# Reading an Antibody Interface, One Design at a Time

Target, phosphatidylinositol kinase from a Verrucomicrobiales bacterium (possibly one domain of it): MRSGIVRVRGIRAGRIEETPEGFRFRYDADYLARERAVAVSLTLPLRSEPFESPHLFAFFEGLLSEGSLRSMQSRQYKIDEDDSFGFLIRTTSADVIGNVTVEPEEEGA

Starting antibody Fv, VH and VL, each numbered sequentially along its chain: VH: EVQLVQSGAEVKKPGASVKVSCKASGYTSTRALVSWVRQAPGQRLEWMGYILVKFNLIKYNEKFTGRVTITRDTSASTAYMELSSLRSEDTAVYYCARPATRDSPYGFRAFKYWGQGTLVTVSS VL: DIQMTQSPSSLSASVGDRVTITCRASQDIYKELNWYQQKPGKAPKLLLYYASYLQSGVPSRFSGSGSGTDYTLTISSLQPEDFATYFCQQSYNDERTFGGGTKVEIK

The two are predicted to dock like this:
Amino acid sequence: MRSGIVRVRGIRAGRIEETPEGFRFRYDADYLARERAVAVSLTLPLRSEPFESPHLFAFFEGLLSEGSLRSMQSRQYKIDEDDSFGFLIRTTSADVIGNVTVEPEEEGA
Amino acid sequence: EVQLVQSGAEVKKPGASVKVSCKASGYTSTRALVSWVRQAPGQRLEWMGYILVKFNLIKYNEKFTGRVTITRDTSASTAYMELSSLRSEDTAVYYCARPATRDSPYGFRAFKYWGQGTLVTVSS
Amino acid sequence: DIQMTQSPSSLSASVGDRVTITCRASQDIYKELNWYQQKPGKAPKLLLYYASYLQSGVPSRFSGSGSGTDYTLTISSLQPEDFATYFCQQSYNDERTFGGGTKVEIK
């Protein structure tokens, strides 16, 4: 299962991952412990319980490129155009709109 | 600045339980993440678990499954670690530790503040 | 669990020497690697975090580098107060794991 590290303003906030039922986002405990932690979005408020959805969360979907740029990225990174999660972890690691970035995480042991 | 003060040394028999306290003094935050770490003589440090006070989130190292209980008393800014069914190999110095870097983007996962340690000796 | 392998386990050095200690993780930890100094009977003291950031109040003779699985702590000119045991720690996962330590002894 693929996963990505989510950063808010450069600060590691949590993980977004594929699941058999869809997608999961969870804040890291250390991030939640920060005095001035900023939520990823209004729809993903700070909490310890994971967020679960059968579809990629709208906030993350909104970070992705559309149209011809998406087609170009599909060819450049060899990602199926309907693989929104693949785009998320491969194309949003640089500073993007809203100061949220996602980086791929290798599957661990 | 935060100081972590732990309860005093304990001598226990096998099969008993020990409860170690860790009180935060000075400027403190209700968001504190308090970790427990032990060090047996001549051995590496070993993470036991943590409590995230604000969210009452608790996680344990599975090595200690069923034997460790971490709790808190928010009115006294105190966390506790209880280890039950003690064995001789549980003889160690037990530390509480917490991240200190509330404004650092990279340092908030490192343990800046450490208690002085509590020696627990398990012997017959 | 992420296993941390630290080397050497001990070394002997003189005041003024350059000392290098290495730490290897069993997987990529994305620079989430911290270094601690521990003296006998004392709690560990944080020296460096995120592989290379110097903790406030720590002398500049301490430095760190590395990425991926391989990380290094360097003391550029060893001082009498630096004789201690040094531990690396990964903080990539909640299950913090520590290296076995490196004891730096006077020669």
């Amino acid at each position: 299962m693929r996963s990505g590290i989510v950063r808010v303003r450069g600060i590691r906030a949590g993980r977004i991952e594929e699941t058999p039922e869809g997608f999961r986002f969870r804040y890291d405990a250390d991030y939640l412990a920060r005095e001035r932690a900023v939520a990823v979005s209004l729809t993903l408020p700070l909490r310890s319980e994971p967020f679960e959805s059968p579809h990629l969360f709208a906030f993350f979907e909104g970070l992705l490129s559309e149209g011809s740029l998406r087609s170009m990225q599909s060819r450049q990174y060899k990602i199926d155009e309907d693989d929104s999660f693949g785009f998320l972890i491969r194309t949003t690691s640089a500073d993007v709109i809203g100061n949220v970035t996602v980086e791929p995480e290798e599957e661990g042991a | 600045e935060v100081q972590l003060v732990q309860s005093g040394a304990e001598v226990k028999k096998p099969g008993a339980s020990v409860k170690v306290s860790c009180k935060a003094s000075g400027y403190t935050s209700t968001r504190a993440l308090v970790s427990w770490v032990r060090q047996a003589p001549g051995q590496r440090l070993e993470w036991m678990g943590y409590i995230l006070v604000k969210f009452n989130l608790i996680k344990y190292n599975e090595k200690f499954t069923g034997r460790v209980t971490i709790t808190r008393d928010t009115s006294a800014s105190t966390a506790y670690m209880e280890l039950s069914s003690l064995r001789s190999e549980d003889t160690a110095v037990y530390y509480c530790a917490r991240p200190a870097t509330r404004d650092s983007p990279y340092g908030f996962r490192a343990f800046k503040y450490w208690g002085q340690g509590t020696l627990v000796t398990v012997s017959s | 669990d992420i296993q941390m392998t630290q080397s050497p386990s001990s070394l002997s050095a003189s005041v003024g020497d350059r000392v290098t200690i290495t730490c290897r993780a069993s997987q990529d930890i994305y620079k989430e690697l911290n270094w601690y100094q521990q003296k006998p009977g004392k709690a560990p003291k944080l020296l460096l975090y995120y592989a290379s950031y110097l903790q406030s109040g720590v002398p500049s003779r301490f430095s760190g580098s590395g990425s991926g699985t391989d990380y290094t702590l360097t003391i550029s000119s060893l001082q009498p107060e630096d004789f201690a045991t040094y531990f690396c720690q990964q903080s990539y996962n909640d299950e913090r794991t520590f290296g076995g330590g490196t004891k730096v002894e006077i020669k």

The structures and the effects on binding described here are all computed, best taken as a structure prediction model's reasonable guesses, and none has been measured.

## 1. VH S29A with VL E32D

The starting antibody is our first baseline. In CDR-H1, VH S29 makes only slight contact with target E35. In CDR-L1, VL E32 forms a salt bridge with target R12. The substitutions remove a hydroxyl from the first and shorten the second while keeping its charge. Is the S29A and E32D variant predicted to bind the target more strongly?

Result: No, it is predicted to bind more weakly, so the baseline stays. VH A29 has no steady contact with the target, while VL D32 keeps the salt bridge to R12. VH F55, L57 and D103 even gain contacts, with target L46, A29 and R34. The contacts therefore don't explain the loss.

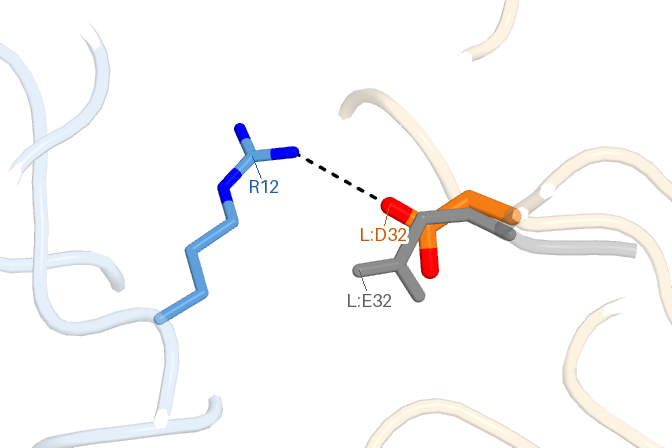
Close-up of VL E32D beside target R12, with the old side chain gray, the new one orange and the target residue blue. The close-ups each come from a single predicted structure, whose polar contacts are dashed; the description keeps to bonds found in a majority of the models.

## 2. VH L57K, T101Y, P105Y and R109Y

VH L57, in CDR-H2, rests on target S48. The other three sit in CDR-H3: T101 grazes target R34, P105 lies against target I11, and R109 forms salt bridges with target D28 and D30, though it also sits near the like charge of target R12. True or false: this variant is predicted to bind the target less tightly than the baseline does.

Result: True, and by a large margin in the prediction. The baseline stays. The model no longer places the antibody on the target with confidence, so there are no new contacts to read. Losing R109's positive charge opposite two aspartates probably hurts, but four substitutions arrive together and their shares can't be separated.

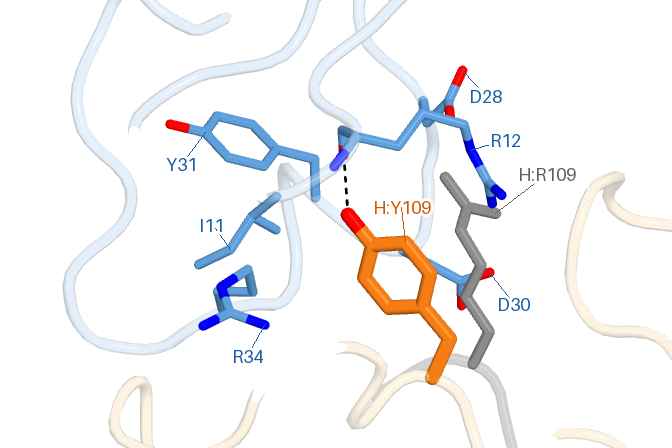
Close-up of VH R109Y, with target I11, R12, D28, D30, Y31 and R34.

## 3. VH P99Y with F108V

Both residues are in CDR-H3. VH P99 makes slight contact with target D30. VH F108 lies across target I11, R12, D30 and R34. How would you characterise the predicted impact of P99Y and F108V on the bound state?

Result: The bound state is predicted to be strongly destabilised, and the baseline stays. VH Y99 does gain a hydrogen bond to target D30 and rests against it. VH V108, however, keeps only a light touch on R34, and VH L33 loses its contact with D30. Valine is smaller than phenylalanine and has no ring, so the likeliest cost is the broad surface F108 covered.

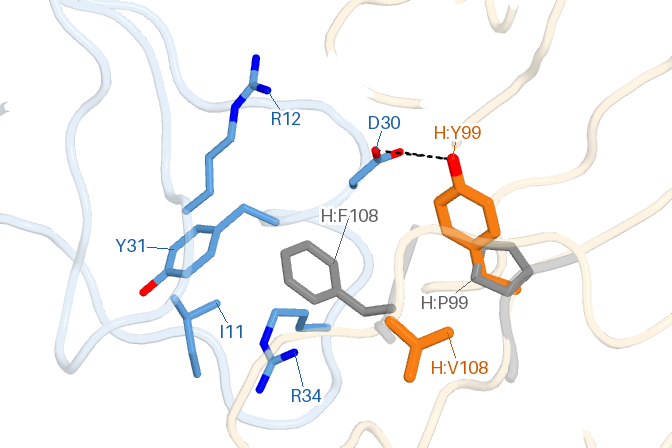
Close-up of VH F108V and P99Y, with target I11, R12, D30, Y31 and R34.

## 4. VH D103E and P105R with VL Y92H and D94E

In CDR-H3, VH D103 lightly touches target R34 and R36, and P105 lies against target I11. In CDR-L3, VL Y92 makes a backbone hydrogen bond to target R12, rests on R12 and E105, and hydrogen-bonds to E105. VL D94 sits near target D30, a like charge. Is this variant predicted to bind the target more strongly?

Result: Yes, it is predicted to bind more strongly, and it becomes the new baseline. VL E94 now forms a salt bridge with target R26 and a hydrogen bond to the backbone of A29. VL H92 keeps its backbone bond to R12 and hydrogen-bonds to R12 and E105. VH R105 reaches G10 as well as I11, while VH E103 still only grazes R34. The salt bridge between VL E32 and R12 is lost. Trading a like-charge neighbour for an opposite one at VL 94 probably helps, though the substitutions aren't tested apart.

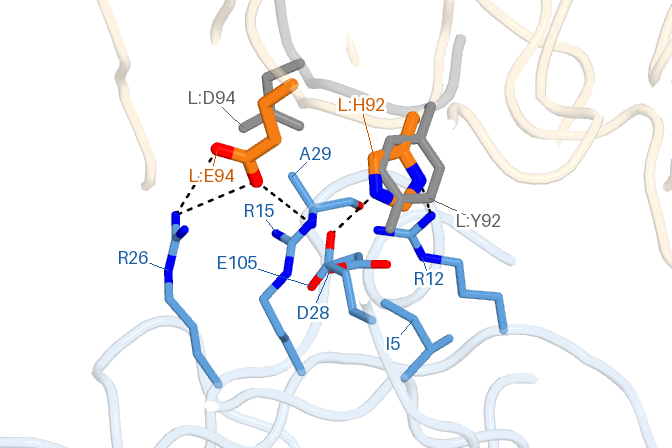
Close-up of VL Y92H and D94E, with target I5, R12, R15, R26, D28, A29 and E105.

## 5. VH L33K with F108R

In the new baseline, VH L33 of CDR-H1 rests on target A29, and VH F108 of CDR-H3 covers target I11, D30 and R34. Both substitutions bring in a positive charge. True or false: the L33K and F108R variant is predicted to bind the target less tightly than the baseline does.

Result: True, with a large predicted loss, so the baseline stays. The model finds no reliable placement, and the new contacts can't be read. A plausible reason is that both positions give up a greasy side chain for a charged one, and at 108 the new charge would sit near target R34, which is also positive.

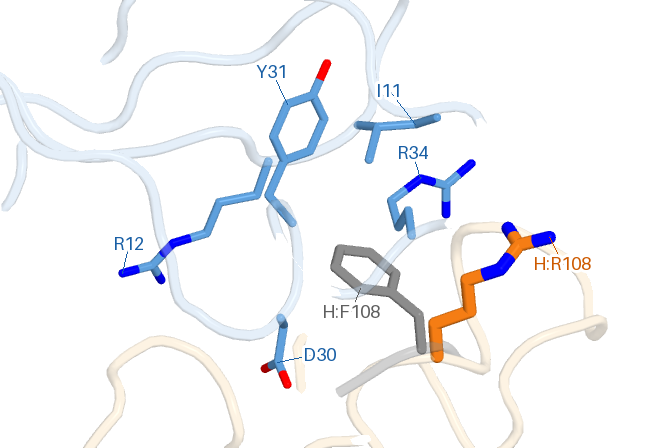
Close-up of VH F108R, with target I11, R12, D30, Y31 and R34.

## 6. VL D28V with Y30L

Both residues are in CDR-L1. VL D28 has no steady contact with the target. VL Y30 rests on target E105 and its side chain hydrogen-bonds to the backbone of target E106. How would you characterise the predicted impact of D28V and Y30L on the bound state?

Result: The bound state is predicted to be stabilised, and this design becomes the baseline. VL V28 now rests on target E106 and L30 on E103, while the hydrogen bond from position 30 is gone. This part of the target is rich in glutamates, so removing the negative charge of D28 may be what helps, but the pair isn't split.

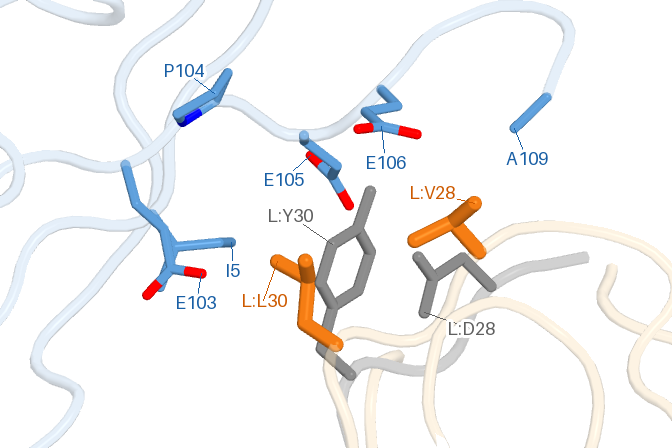
Close-up of VL Y30L and D28V, with target I5, E103, P104, E105, E106 and A109.

## 7. VH R31Y with F55Y

VH R31, in CDR-H1, lightly touches target A33. VH F55, in CDR-H2, rests on target L32 and R47 and makes a backbone hydrogen bond to S48. Is the R31Y and F55Y variant predicted to bind the target more strongly?

Result: No, its predicted binding is comparable, and the baseline stays. VH Y31 now rests on target A33 and E35, and VH Y55 on L32, R47 and S48. VH Y27 gains contact with E35, while VL V28 loses E106. Tyrosine keeps the aromatic ring at 55, which may be why little changes there.

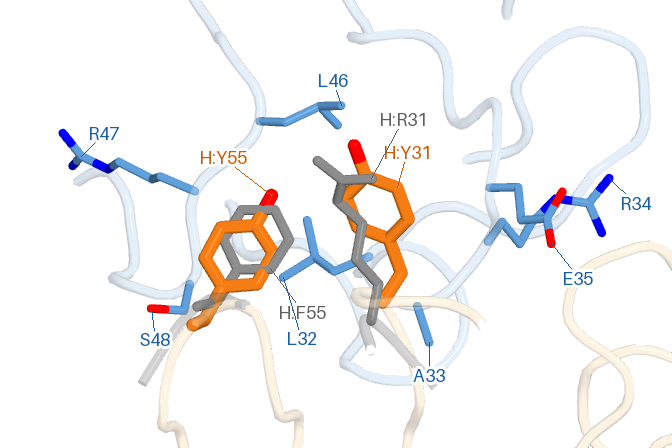
Close-up of VH F55Y and R31Y, with target L32, A33, R34, E35, L46, R47 and S48.

## 8. VH L57D with R102Y

VH L57, in CDR-H2, rests on target A29 and S48. VH R102, in CDR-H3, lies against target E35 and forms a salt bridge with it. True or false: the L57D and R102Y variant is predicted to bind the target less tightly than the baseline does.

Result: False; it is predicted to bind more tightly, and it becomes the baseline. VH D57 keeps its contact with S48 but loses A29, and VH Y102 has no steady contact. Nearby, VH S29 now hydrogen-bonds to E35 and VH R31 rests on A33. A polar aspartate may suit S48 better than leucine does, yet a salt bridge has been lost, so the contacts explain this gain only in part.

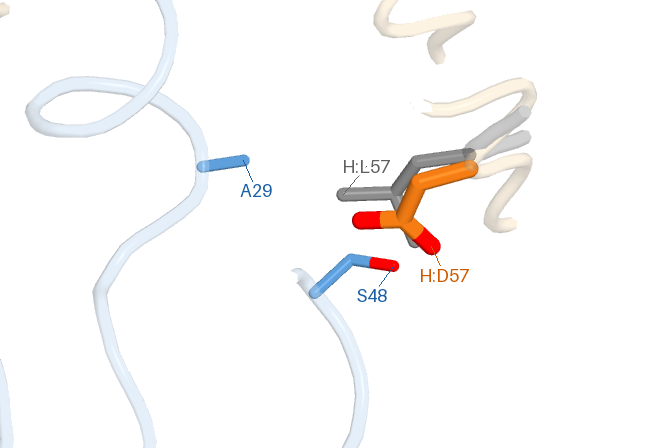
Close-up of VH L57D, with target A29 and S48.

## 9. VH E103D and F108Y with VL V28D and H92Y

In CDR-H3, VH E103 makes a backbone hydrogen bond to target R34, and F108 covers target I11, R12, D30 and R34. In CDR-L1, VL V28 grazes target E105. In CDR-L3, VL H92 rests on target E105, makes a backbone hydrogen bond to R12, and hydrogen-bonds to R12, R15 and E105. How would you characterise the predicted impact of these four substitutions on the bound state?

Result: The bound state is predicted to be destabilised, and the baseline stays. VH D103 gains a salt bridge with R34, and VH Y108 gains a hydrogen bond to the backbone of R12. VL D28 has no steady contact, and VL Y92 no longer bonds to R15. That lost bond, and the negative charge returning near the glutamates, may both contribute.

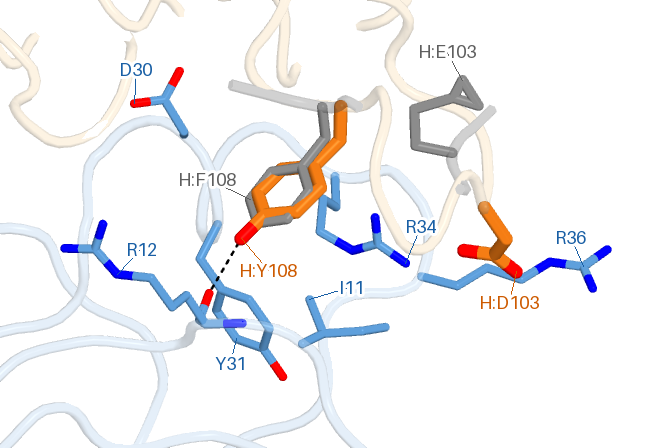
Close-up of VH F108Y and E103D, with target I11, R12, D30, Y31, R34 and R36.

## 10. VH R109M with VL E32I

VH R109, in CDR-H3, rests on target R12 and D30 and forms salt bridges with D28 and D30. VL E32, in CDR-L1, lightly touches target R7 and R12. Is the R109M and E32I variant predicted to bind the target more strongly?

Result: No, it is predicted to bind more weakly, and the baseline stays. VH M109 still rests on R12 and D30, and VL I32 still grazes R12. What disappears is charge: methionine can't form a salt bridge with D28 or D30, which is a likely cause, though E32I changes charge too.

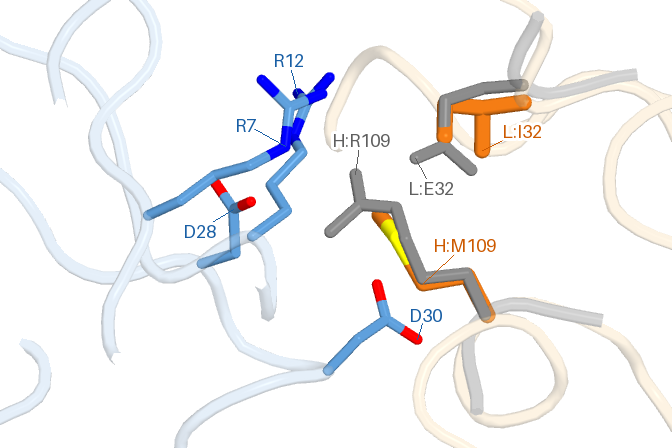
Close-up of VH R109M and VL E32I, with target R7, R12, D28 and D30.

## 11. VH L52T and K59R with VL V28L and L30F

In CDR-H2, VH L52 rests on target A29, L32 and A33, while K59 has no steady contact. In CDR-L1, VL V28 grazes target E105 and L30 rests on it. True or false: this variant is predicted to bind the target less tightly than the baseline does.

Result: True, it is predicted to bind less tightly, and the baseline stays. VL F30 adds contact with I5, and VL L28 is little changed. VH R59 comes near the like charge of R26, and VH T52 only grazes A29. Threonine is smaller and more polar than leucine, so the lost greasy contact at 52 is a reasonable suspect.

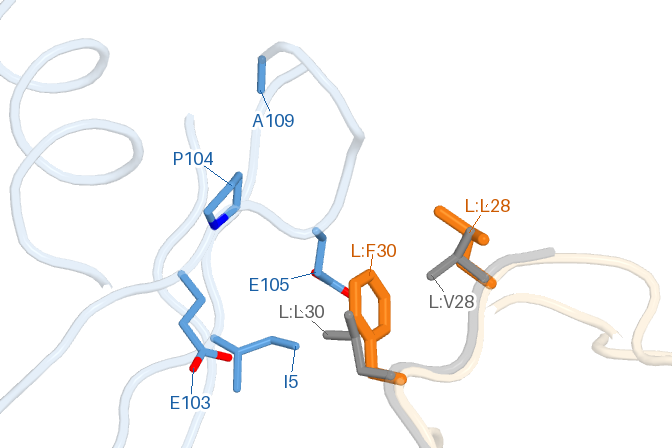
Close-up of VL L30F and V28L, with target I5, E103, P104, E105 and A109.

## 12. VL L30I with E32L

Both residues are in CDR-L1. VL L30 rests on target E105, and VL E32 lightly touches target R7 and R12. How would you characterise the predicted impact of L30I and E32L on the bound state?

Result: The bound state is predicted to be strongly destabilised, and the baseline stays. VL I30 now rests on I5 instead of E105, and VL L32 rests on R12. Across the interface, VH R105 loses G10 and VH F108 loses R12. Removing a negative charge near two arginines may cost something, but these contacts don't account for so large a drop.

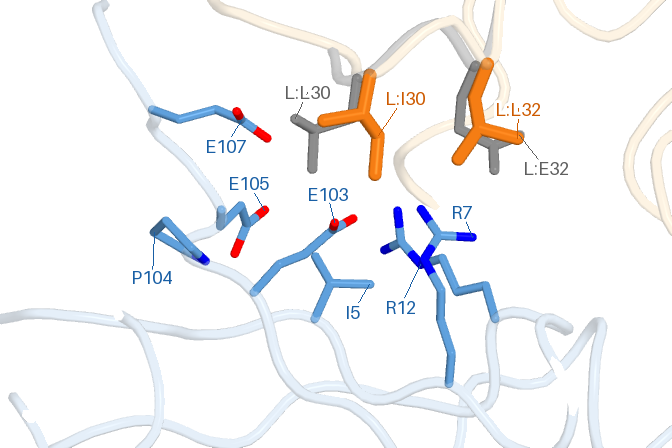
Close-up of VL L30I and E32L, with target I5, R7, R12, E103, P104, E105 and E107.

## 13. VH L33M, L52I and R105T with VL H92S

VH L33 rests on target A29 and D30, VH L52 on A29, L32 and A33, and VH R105 on G10 and I11. VL H92 rests on target E105, makes its backbone hydrogen bond to R12, and hydrogen-bonds to R12, R15 and E105. Is this variant predicted to bind the target more strongly?

Result: No, it is predicted to bind more weakly, and the baseline stays. VH M33 keeps both contacts, but I52 keeps only A29 and T105 only I11. VL S92 retains just the backbone bond to R12. Serine is probably too small to replace histidine's contacts, though the blame is shared among four changes.

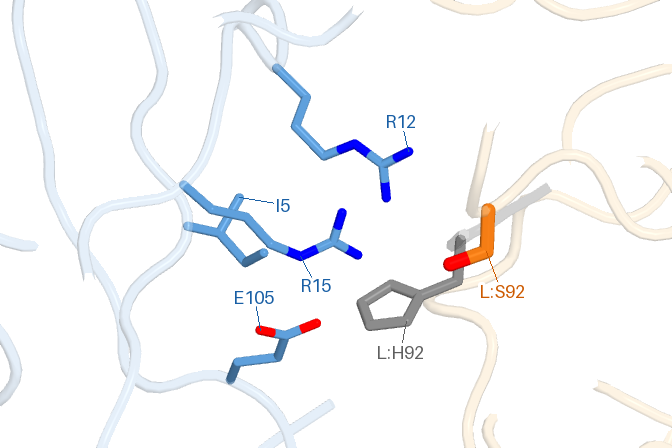
Close-up of VL H92S, with target I5, R12, R15 and E105.

## 14. VH L52K with T101A

VH L52, in CDR-H2, rests on target A29, L32 and A33. VH T101, in CDR-H3, grazes target E35. True or false: the L52K and T101A variant is predicted to bind the target less tightly than the baseline does.

Result: True, with a large predicted loss, and the baseline stays. The model can't settle on a placement, so no new contacts can be described. Lysine puts a charge where leucine met mostly greasy side chains, which is the likelier problem.

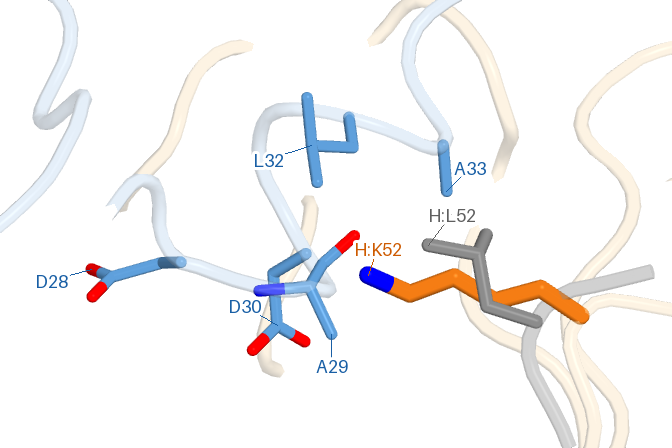
Close-up of VH L52K, the variant laid onto the earlier design's pose, with target D28, A29, D30, L32 and A33.

## 15. VH F55Y, E103D and F108G with VL H92Y

VH F55 rests on target L32, R47 and S48, and VH E103 makes a backbone hydrogen bond to R34. VH F108 covers target I11, R12, D30 and R34. VL H92 rests on E105 and bonds to R12, R15 and E105. How would you characterise the predicted impact of these substitutions on the bound state?

Result: The bound state is predicted to be destabilised, and the baseline stays. VH Y55 keeps every contact. VH D103 and G108 are left with light touches, and VL Y92 loses R15. Glycine has no side chain to cover what F108 covered, which probably matters, but it isn't tested alone.

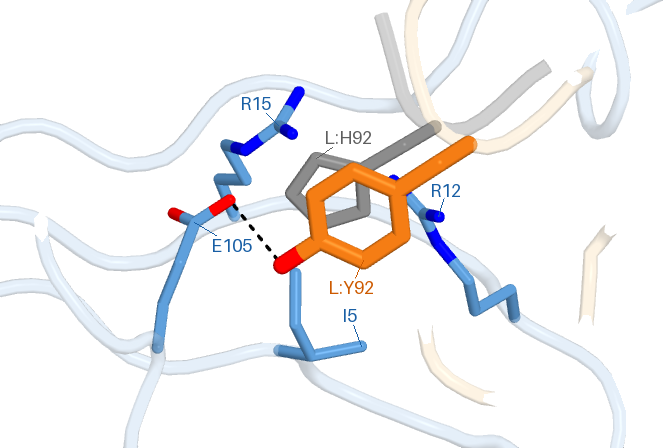
Close-up of VL H92Y, with target I5, R12, R15 and E105.

## 16. VH L52D with VL E32R

VH L52 again rests on target A29, L32 and A33, and VL E32 lightly touches target R7 and R12. Is the L52D and E32R variant predicted to bind the target more strongly?

Result: No, it is predicted to bind far more weakly, and the baseline stays. No trustworthy placement emerges. Aspartate puts a charge among greasy neighbours, and VL R32 would bring a positive charge towards two arginines; either could be at fault.

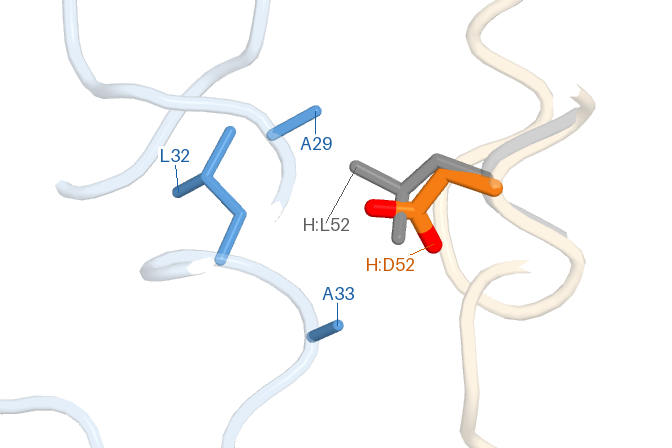
Close-up of VH L52D, the variant laid onto the earlier design's pose, with target A29, L32 and A33.

## The best design

The overall best is the design from section 8, predicted to bind far more strongly than the starting antibody. It carries VH L57D, R102Y, D103E and P105R, and VL D28V, Y30L, Y92H and D94E.

Best design, VH and VL: VH: EVQLVQSGAEVKKPGASVKVSCKASGYTSTRALVSWVRQAPGQRLEWMGYILVKFNDIKYNEKFTGRVTITRDTSASTAYMELSSLRSEDTAVYYCARPATYESRYGFRAFKYWGQGTLVTVSS VL: DIQMTQSPSSLSASVGDRVTITCRASQVILKELNWYQQKPGKAPKLLLYYASYLQSGVPSRFSGSGSGTDYTLTISSLQPEDFATYFCQQSHNEERTFGGGTKVEIK

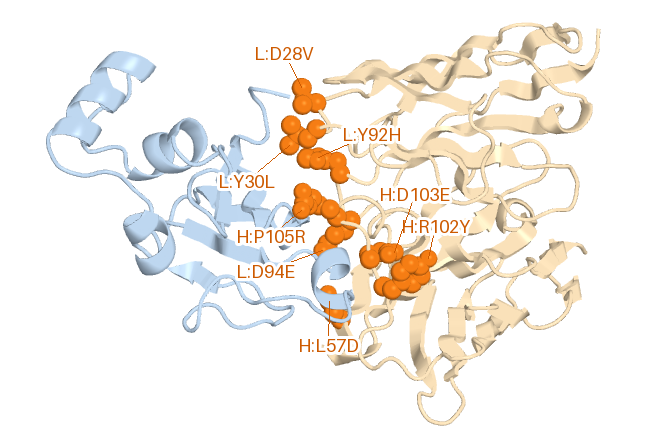
The whole final complex, target pale blue and binder pale orange, with the side chains that differ from the start as orange spheres.

## What this target wants from a binder

Every design here changes at least two residues, so these lessons are what the predictions favor, not proof about any single position.

The predictions favor a greasy centre on VH. Position 52 wants leucine against target A29, L32 and A33: threonine and isoleucine appear in weaker designs, lysine and aspartate in much weaker ones. Position 33 also favors leucine; lysine appears in a failed pair, while methionine keeps the contacts but sits in a weaker set. Position 108 favors phenylalanine, and every set with valine, arginine, tyrosine or glycine there does worse. At 55 an aromatic ring seems to be enough.

Around that centre, charge should be matched. VH R109 faces target D28 and D30, and both uncharged replacements accompany losses. VL E94 pairs with target R26. VL E32, near target R7 and R12, is best left alone: aspartate, isoleucine, leucine and arginine all come with weaker predictions, even though its contacts look slight.

On VL, histidine at 92 is favored for its bonds to target R12, R15 and E105; tyrosine and serine appear only in weaker sets once it is in place. Near the target's glutamates, valine at 28 and leucine at 30 are favored, and a negative charge at 28 is best avoided. Aspartate at VH 57 and arginine at VH 105 belong to improved designs, but their own shares remain unknown.